Fitting a Minibinder to a Death-on-Curing Family Protein

The site on this death-on-curing family protein from Glycomycetaceae posed a problem of mixed chemistry. Aromatic and aliphatic side chains lay among charges of both signs, so a binder had to cover nonpolar surface without stranding charged groups away from water.

The target sequence was: MTKYLDIRDLTHIASRLLDCDEPPVRDWGMLESAAMRPRATVFGTEAYPALHDKVAALIHSIARNRALVDGNKRLAFMAGYMMYGLNGYDLIPPSVDEGEAFIVGIARGDLEVPEIAATQSRWVRRQSL

The 63-residue starting binder was: MSYETKPVAIMDDDDDSNNATIFVNVTDSEGKSKQYPYSIEKSEKSEEVVKEYTDYAVEAFEQ

Structure prediction before any mutation:
């Protein structure tokens, strides 16, 4: 069963990334929308059925919705990392340059969910226990 | 103790901040992995500064 982040999880992640008690949320509705997108359904069918698509949808929505005043790219990256972690994977970009280009490209609107999912599938490693 | 350390992303914020965040992944010999975010000044993006943060990440992982 897929494990998801909720708005409280995103808020806590943002607080820790930005080192503040109250993250600078511009639009709580947009933050909630981003948290819920991986669960989206169309007539009872999941819009994002595979894990890679779900995490891609989460990252895309956080980076594009810009629900925070600041730190949207950082939140998007860390949220994607954390969601993979809940589901037994480590998201490990192969280099700083590729990790940066990935998140900047998403934020600019250069990558859509299928492209993001394909990239992520090449970068994840199954967690050791 | 042998660790694999790898900076995996760096990103600027959309505001007027002079800071960026670097993410450093540490993997131990058993394959356990954790990523650590660090705030750095944009003017200090260099190989020496990045290496310093990989050392900090190993110290954090060891605790």
């Amino acid at each position: 069963m897929t494990k998801y982040l909720d708005i409280r999880d995103l808020t806590h992640i943002a607080s820790r990334l930005l080192d503040c008690d109250e993250p600078p949320v511009r639009d709580w509705g947009m933050l909630e929308s981003a948290a819920m997108r991986p669960r989206a359904t169309v007539f009872g069918t999941e819009a994002y059925p595979a894990l890679h698509d779900k995490v891609a949808a989460l990252i895309h929505s956080i980076a594009r919705n810009r629900a925070l005043v600041d730190g949207n790219k950082r939140l998007a990256f860390m949220a994607g990392y954390m969601m993979y972690g809940l589901n037994g994977y480590d998201l490990i970009p192969p280099s700083v340059d590729e990790g940066e280009a990935f998140i900047v490209g998403i934020a600019r609107g250069d990558l859509e969910v299928p492209e993001i999912a394909a990239t992520q599938s090449r970068w994840v490693r199954r967690q050791s226990l | 103790m042998s660790y694999e350390t790898k900076p995996v992303a760096i990103m600027d914020d959309d505001d007027d901040s002079n800071n960026a965040t670097i993410f450093v992944n540490v993997t131990d010999s058993e394959g356990k992995s954790k990523q650590y975010p660090y705030s750095i000044e944009k003017s200090e993006k260099s190989e020496e500064v990045v290496k310093e943060y990989t050392d900090y990440a190993v110290e954090a992982f060891e605790q």

All structures and binding outcomes described here were computed, and none was measured. The binder met the target mainly through three strands and an aspartate-rich loop. Each design was made from, and compared with, the best one so far, called the working design. Residues belong to the binder unless assigned to the target.

The first design, K6->Y with S33->H, was likely a setback. K6, on the first strand, had grazed target I92, P93 and P94, while S33, on the third, had rested against target D90. No reliable complex emerged to show which larger ring was responsible.

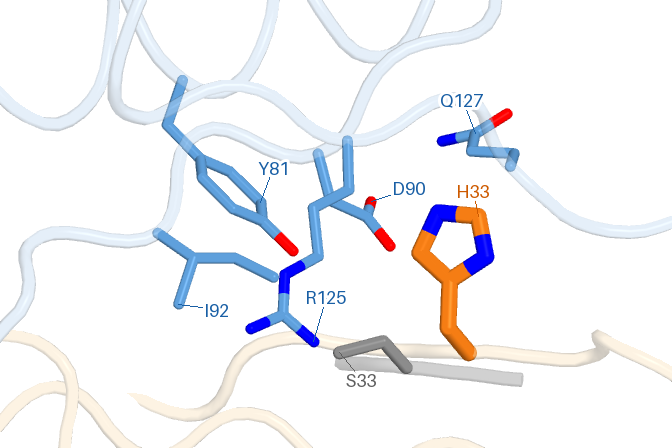
S33->H near target Y81, D90 and I92, with the old side chain gray, the new one orange and target residues blue. Each close-up shows one of several predicted models, with close polar atoms joined by dashes; the text counts only contacts that most of the models share.

The reading on D14->F, D15->E and F23->L was a large loss in predicted affinity. In the loop, D14 had formed a salt bridge with target K73, and D15 had lain near the like-charged target D70. On the second strand, F23 had covered target L17, F77 and M78. Losing the bridge or the ring could have mattered, but the new pose was uncertain.

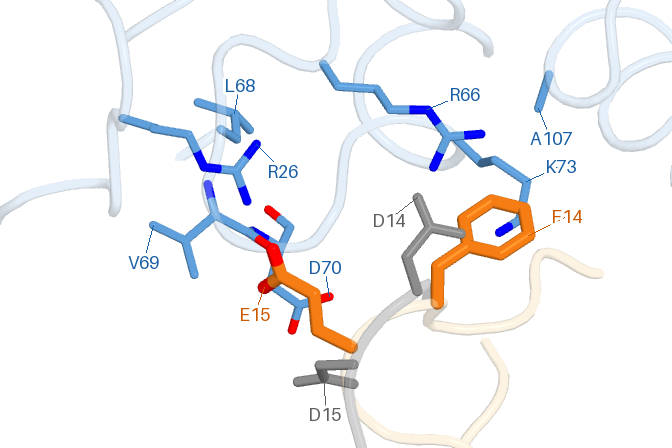
D14->F and D15->E, overlaid on the earlier pose, near target D70 and K73.

Per the model, binding after E4->L and F23->L fell steeply, again without a dependable pose. Because E4 had made no steady contact, suspicion fell on position 23, where leucine perhaps could not replace a broad aromatic face.

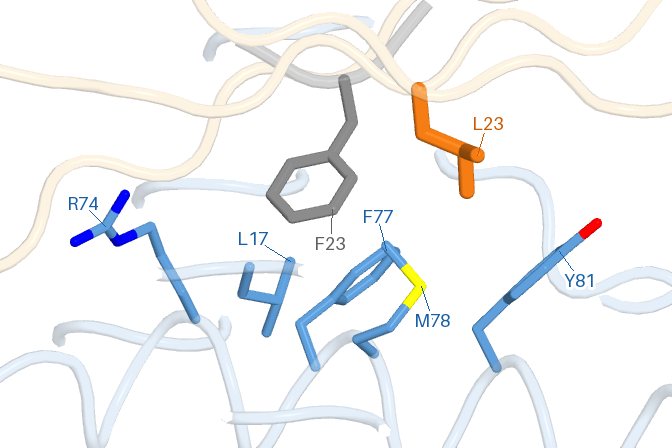
F23->L among target L17, R74, F77 and M78.

Combining I10->K with T27->A was likely a step backward. I10, on the first strand, had lain against target V96 and E100, whereas T27 had no regular partner. Lysine may have served the valine poorly, though no trustworthy structure confirmed this.

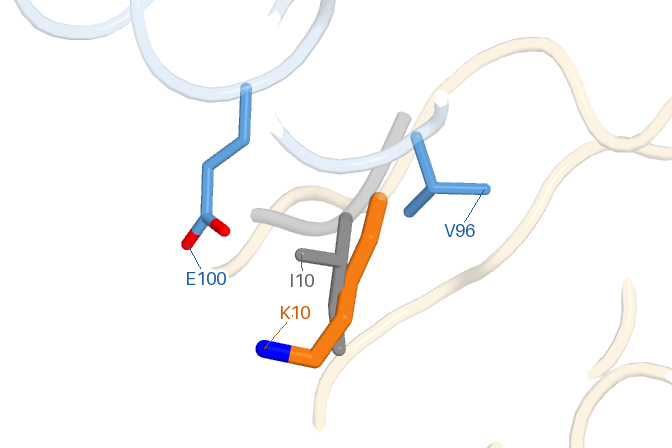
I10->K beside target V96 and E100.

For K6->Y with D13->W, the prediction was much lower affinity. Although near the negative target D70, loop residue D13 had paired with target R74. Tryptophan offered bulk instead of that charge, but the binder could not be confidently placed, and K6->Y may have contributed.

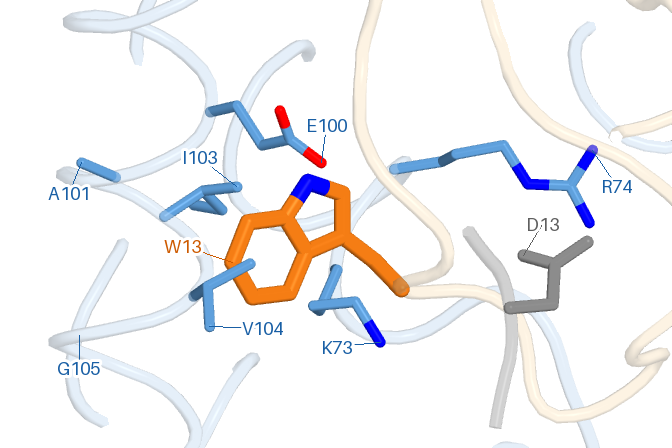
D13->W, overlaid on the earlier pose, near target K73, R74 and E100.

Modelled binding moved upward after Q35->L and K45->R. On the third strand, Q35 had touched target Y81 and hydrogen-bonded to it and to the backbone of target L91. Leucine traded those bonds for packing against target F77, M78 and Y81, a patch suited to a hydrocarbon side chain. In a loop, R45 formed a salt bridge with target E100, where lysine had found no steady partner. Either could explain the gain, and both entered the working design.

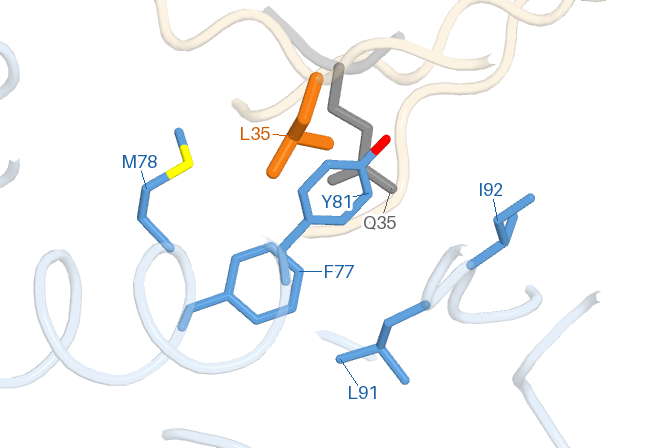
Q35->L among target F77, M78 and Y81.

Together, M11->P, D14->T and D15->S were likely a major setback. M11, ending the first strand, had nestled among target K73, R74, F77 and I103. In the working design, D14 had hydrogen-bonded to target D70, G71 and N72 and paired with target K73. No convincing pose remained. Proline may have distorted the strand and threonine could not keep the salt bridge, plausibly outweighing any eased repulsion from target D70.

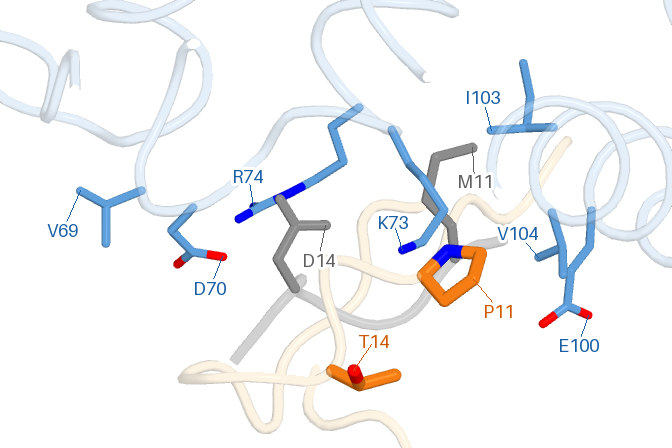
D14->T and M11->P near target D70, K73, R74 and I103.

The verdict on K6->R, E30->Q and P37->R was a predicted loss of affinity. Position 6 shifted from target P94 to target I92 and stayed near the positive target R125, while loop position 30 lost its backbone hydrogen bond to target S128. On the third strand, R37 kept target L17, lost target M78 and approached target R16, possibly adding repulsion.

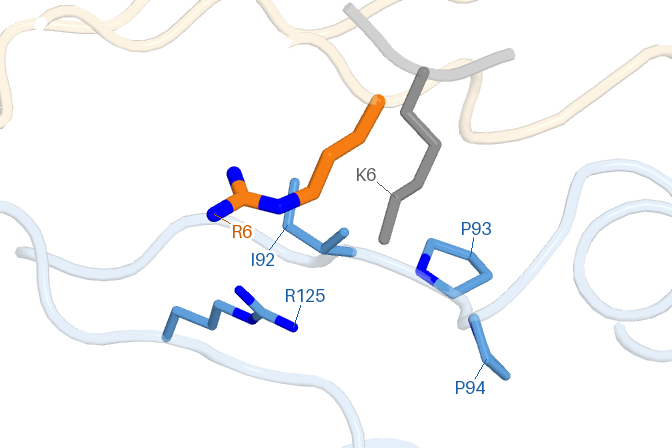
K6->R near target I92, P94 and R125.

Computed binding rose sharply after M11->L and E30->S. Leucine retained target R74, F77 and I103 and exchanged target K73 for E100, while S30 merely brushed target S128. Elsewhere, T21 and the L35 backbone gained hydrogen bonds to target R74 and Y81, respectively. The branched, less flexible leucine may have fitted better than methionine, although it was not tested alone. Both mutations were kept.

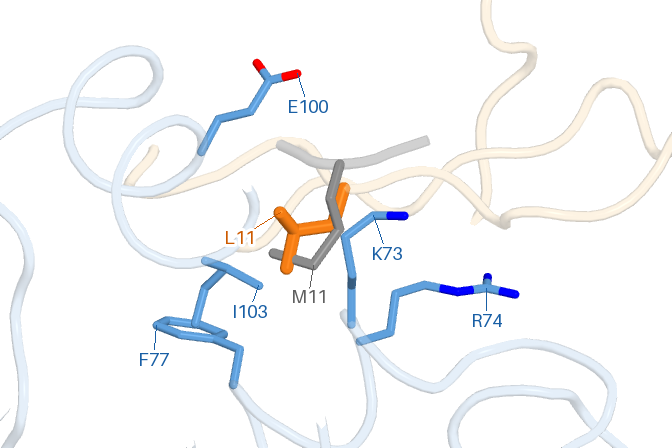
M11->L among target R74, F77, E100 and I103.

The combination I22->L, N25->H and E62->K was likely an improvement. On the second strand, N25 had touched only target I92. Histidine, whose ring can both pack and hydrogen-bond, added contact with target D90 and Y81 and a hydrogen bond to the latter. This seemed the simplest explanation, since L22 scarcely reached target V96 and helix position 62 had no steady contact. All three were carried forward.

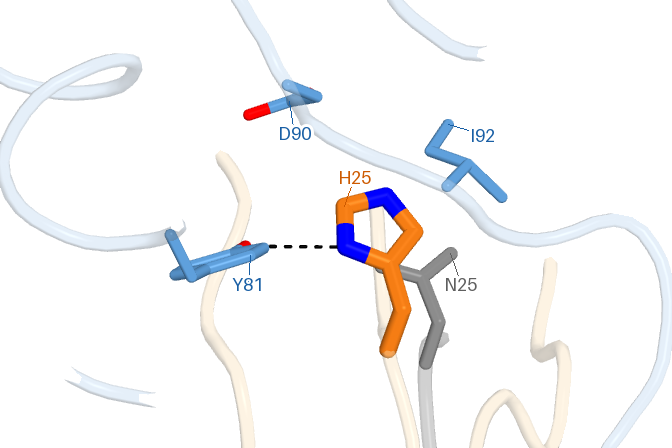
N25->H beside target Y81, D90 and I92.

The reading on F23->N, S30->V and K34->R was weaker predicted binding. F23 had spanned target L17, R74 and F77, but the small, polar asparagine retained only F77, which L35 also ceased to touch. Positions 30 and 34 remained marginal, pointing to the missing ring as the probable cause.

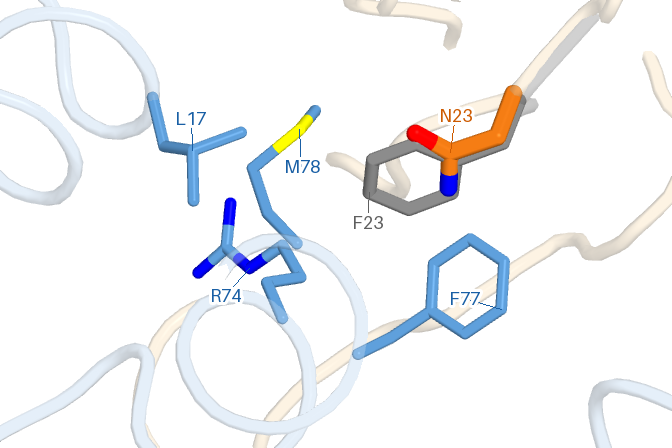
F23->N among target L17, R74 and F77.

Per the model, binding dropped far below the working design after P7->A, L11->Y and L35->F. P7 had leaned on target V96, and both leucines had adjoined target F77. Aromatic replacements may have been too large, but without a credible complex the three effects could not be separated.

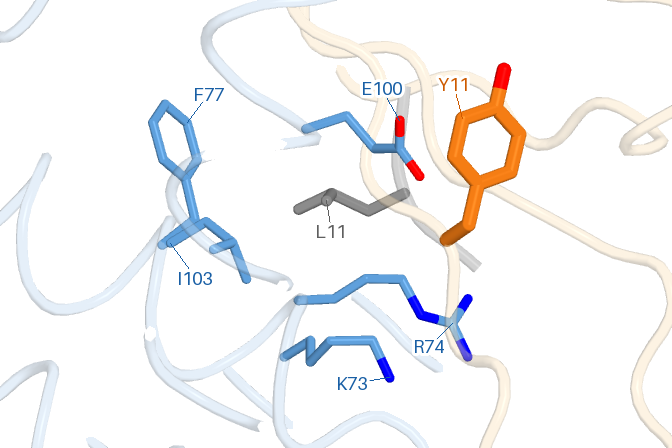
L11->Y among target R74, F77 and I103.

Pairing S33->T with V50->I was likely a wash. Threonine preserved serine's hydrogen bond to target D90 and added packing there, while L35 lost target F77. Helix position 50 had no steady contact in either form. The working design stayed unchanged.

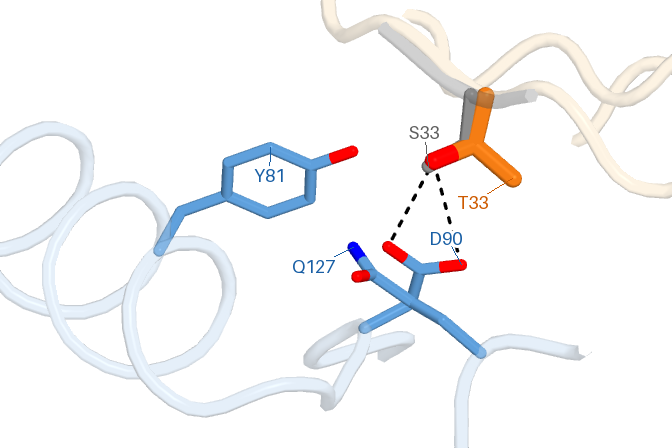
S33->T near target Y81, D90 and Q127.

For L11->S with S30->K, the expected result was a large loss of affinity. Serine held only target I103, surrendering target R74, F77 and E100, while position 30 still just grazed target S128. A new salt bridge from D12 to target K73 apparently could not repay the lost packing.

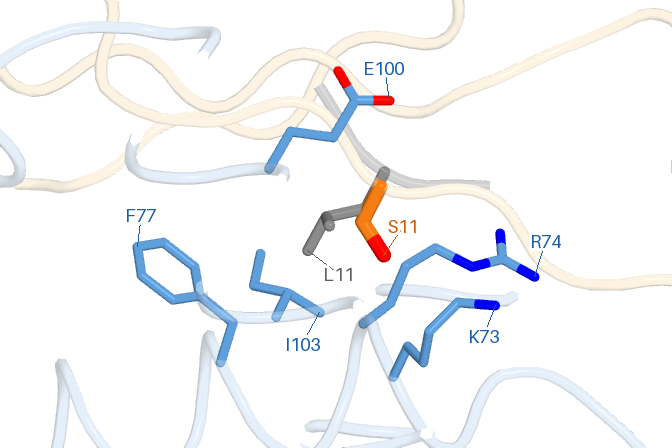
L11->S among target R74, F77, E100 and I103.

Modelled binding declined greatly after A9->Y, D15->E and R45->T. On the first strand, A9 had fitted against target F77 and G99, where tyrosine probably lacked room. Threonine could not form the salt bridge to target E100, and glutamate retained the negative charge that had lain near target D70. An unresolved pose left these explanations tentative.

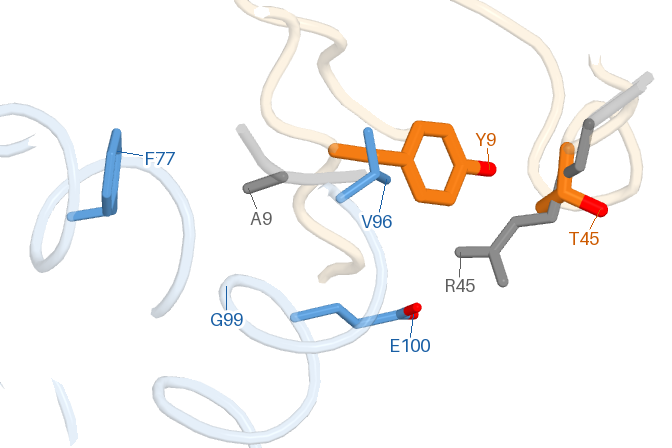
A9->Y and R45->T near target F77, G99 and E100.

The design with Y36->I and V50->I likely made no real difference and was not kept. Position 36, although on the third strand, never steadily engaged the target, and I50 only skimmed target V96.

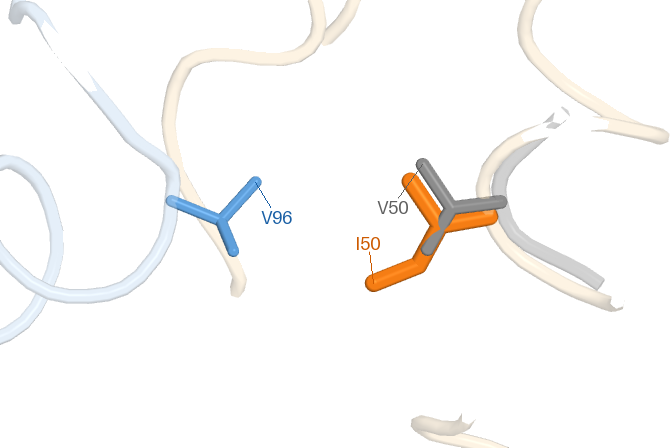
V50->I near target V96.

The verdict on A9->W with D15->H was much weaker predicted binding. Histidine removed a negative charge near target D70, but tryptophan replaced the methyl group facing target F77 and G99 with two fused rings. Crowding would fit both this and the tyrosine result, although neither gave a reliable pose and both also altered D15.

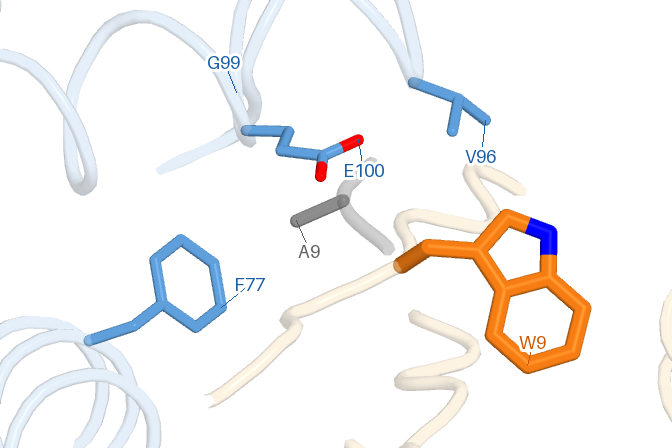
A9->W near target F77, V96 and G99.

Computed binding moved downward after P7->E and R45->Q. Proline's packing against target V96 gave way to a glancing touch of target S95 and V96, and neutral glutamine lost the salt bridge to target E100. Either loss could have been responsible.

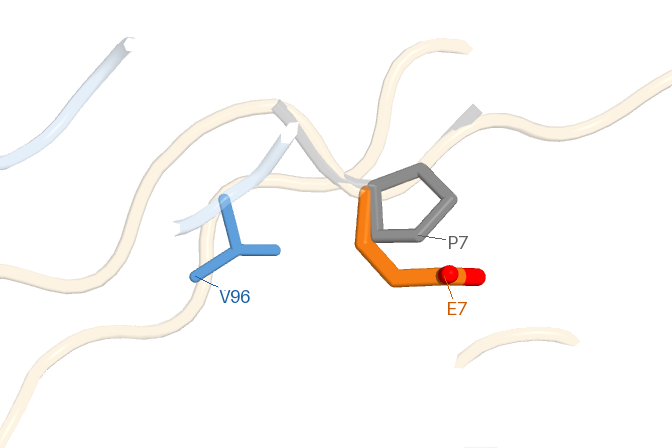
P7->E beside target V96.

The best design overall carried M11->L, I22->L, N25->H, E30->S, Q35->L, K45->R and E62->K. It had a confidently modelled interface and was predicted to bind far better than the starting binder.

Its sequence was: MSYETKPVAILDDDDDSNNATLFVHVTDSSGKSKLYPYSIEKSERSEEVVKEYTDYAVEAFKQ

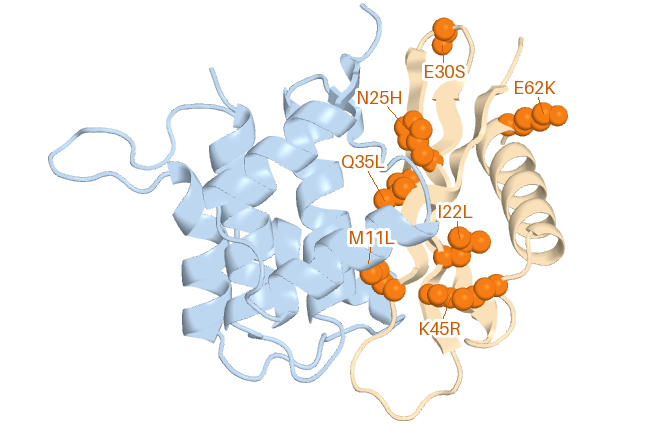
The final complex, with the target pale blue, the binder pale orange and side chains differing from the start as orange spheres.

The predictions favored a nonpolar core around target F77, with leucines at 11 and 35, an aromatic ring at 23 and a small residue at 9, while P7 and I10 covered target V96. Around that core they favored matched polar partners: D13 for target K73 and R74, T21 for target R74, H25 for target Y81, a hydroxyl at 33 for target D90, and R45 for target E100. Because mutations came in groups, these assignments remained inferences. The predictions disfavored designs that put large rings at 9, placed proline, serine or tyrosine at 11, shrank F23, or removed the charges that paired with the target.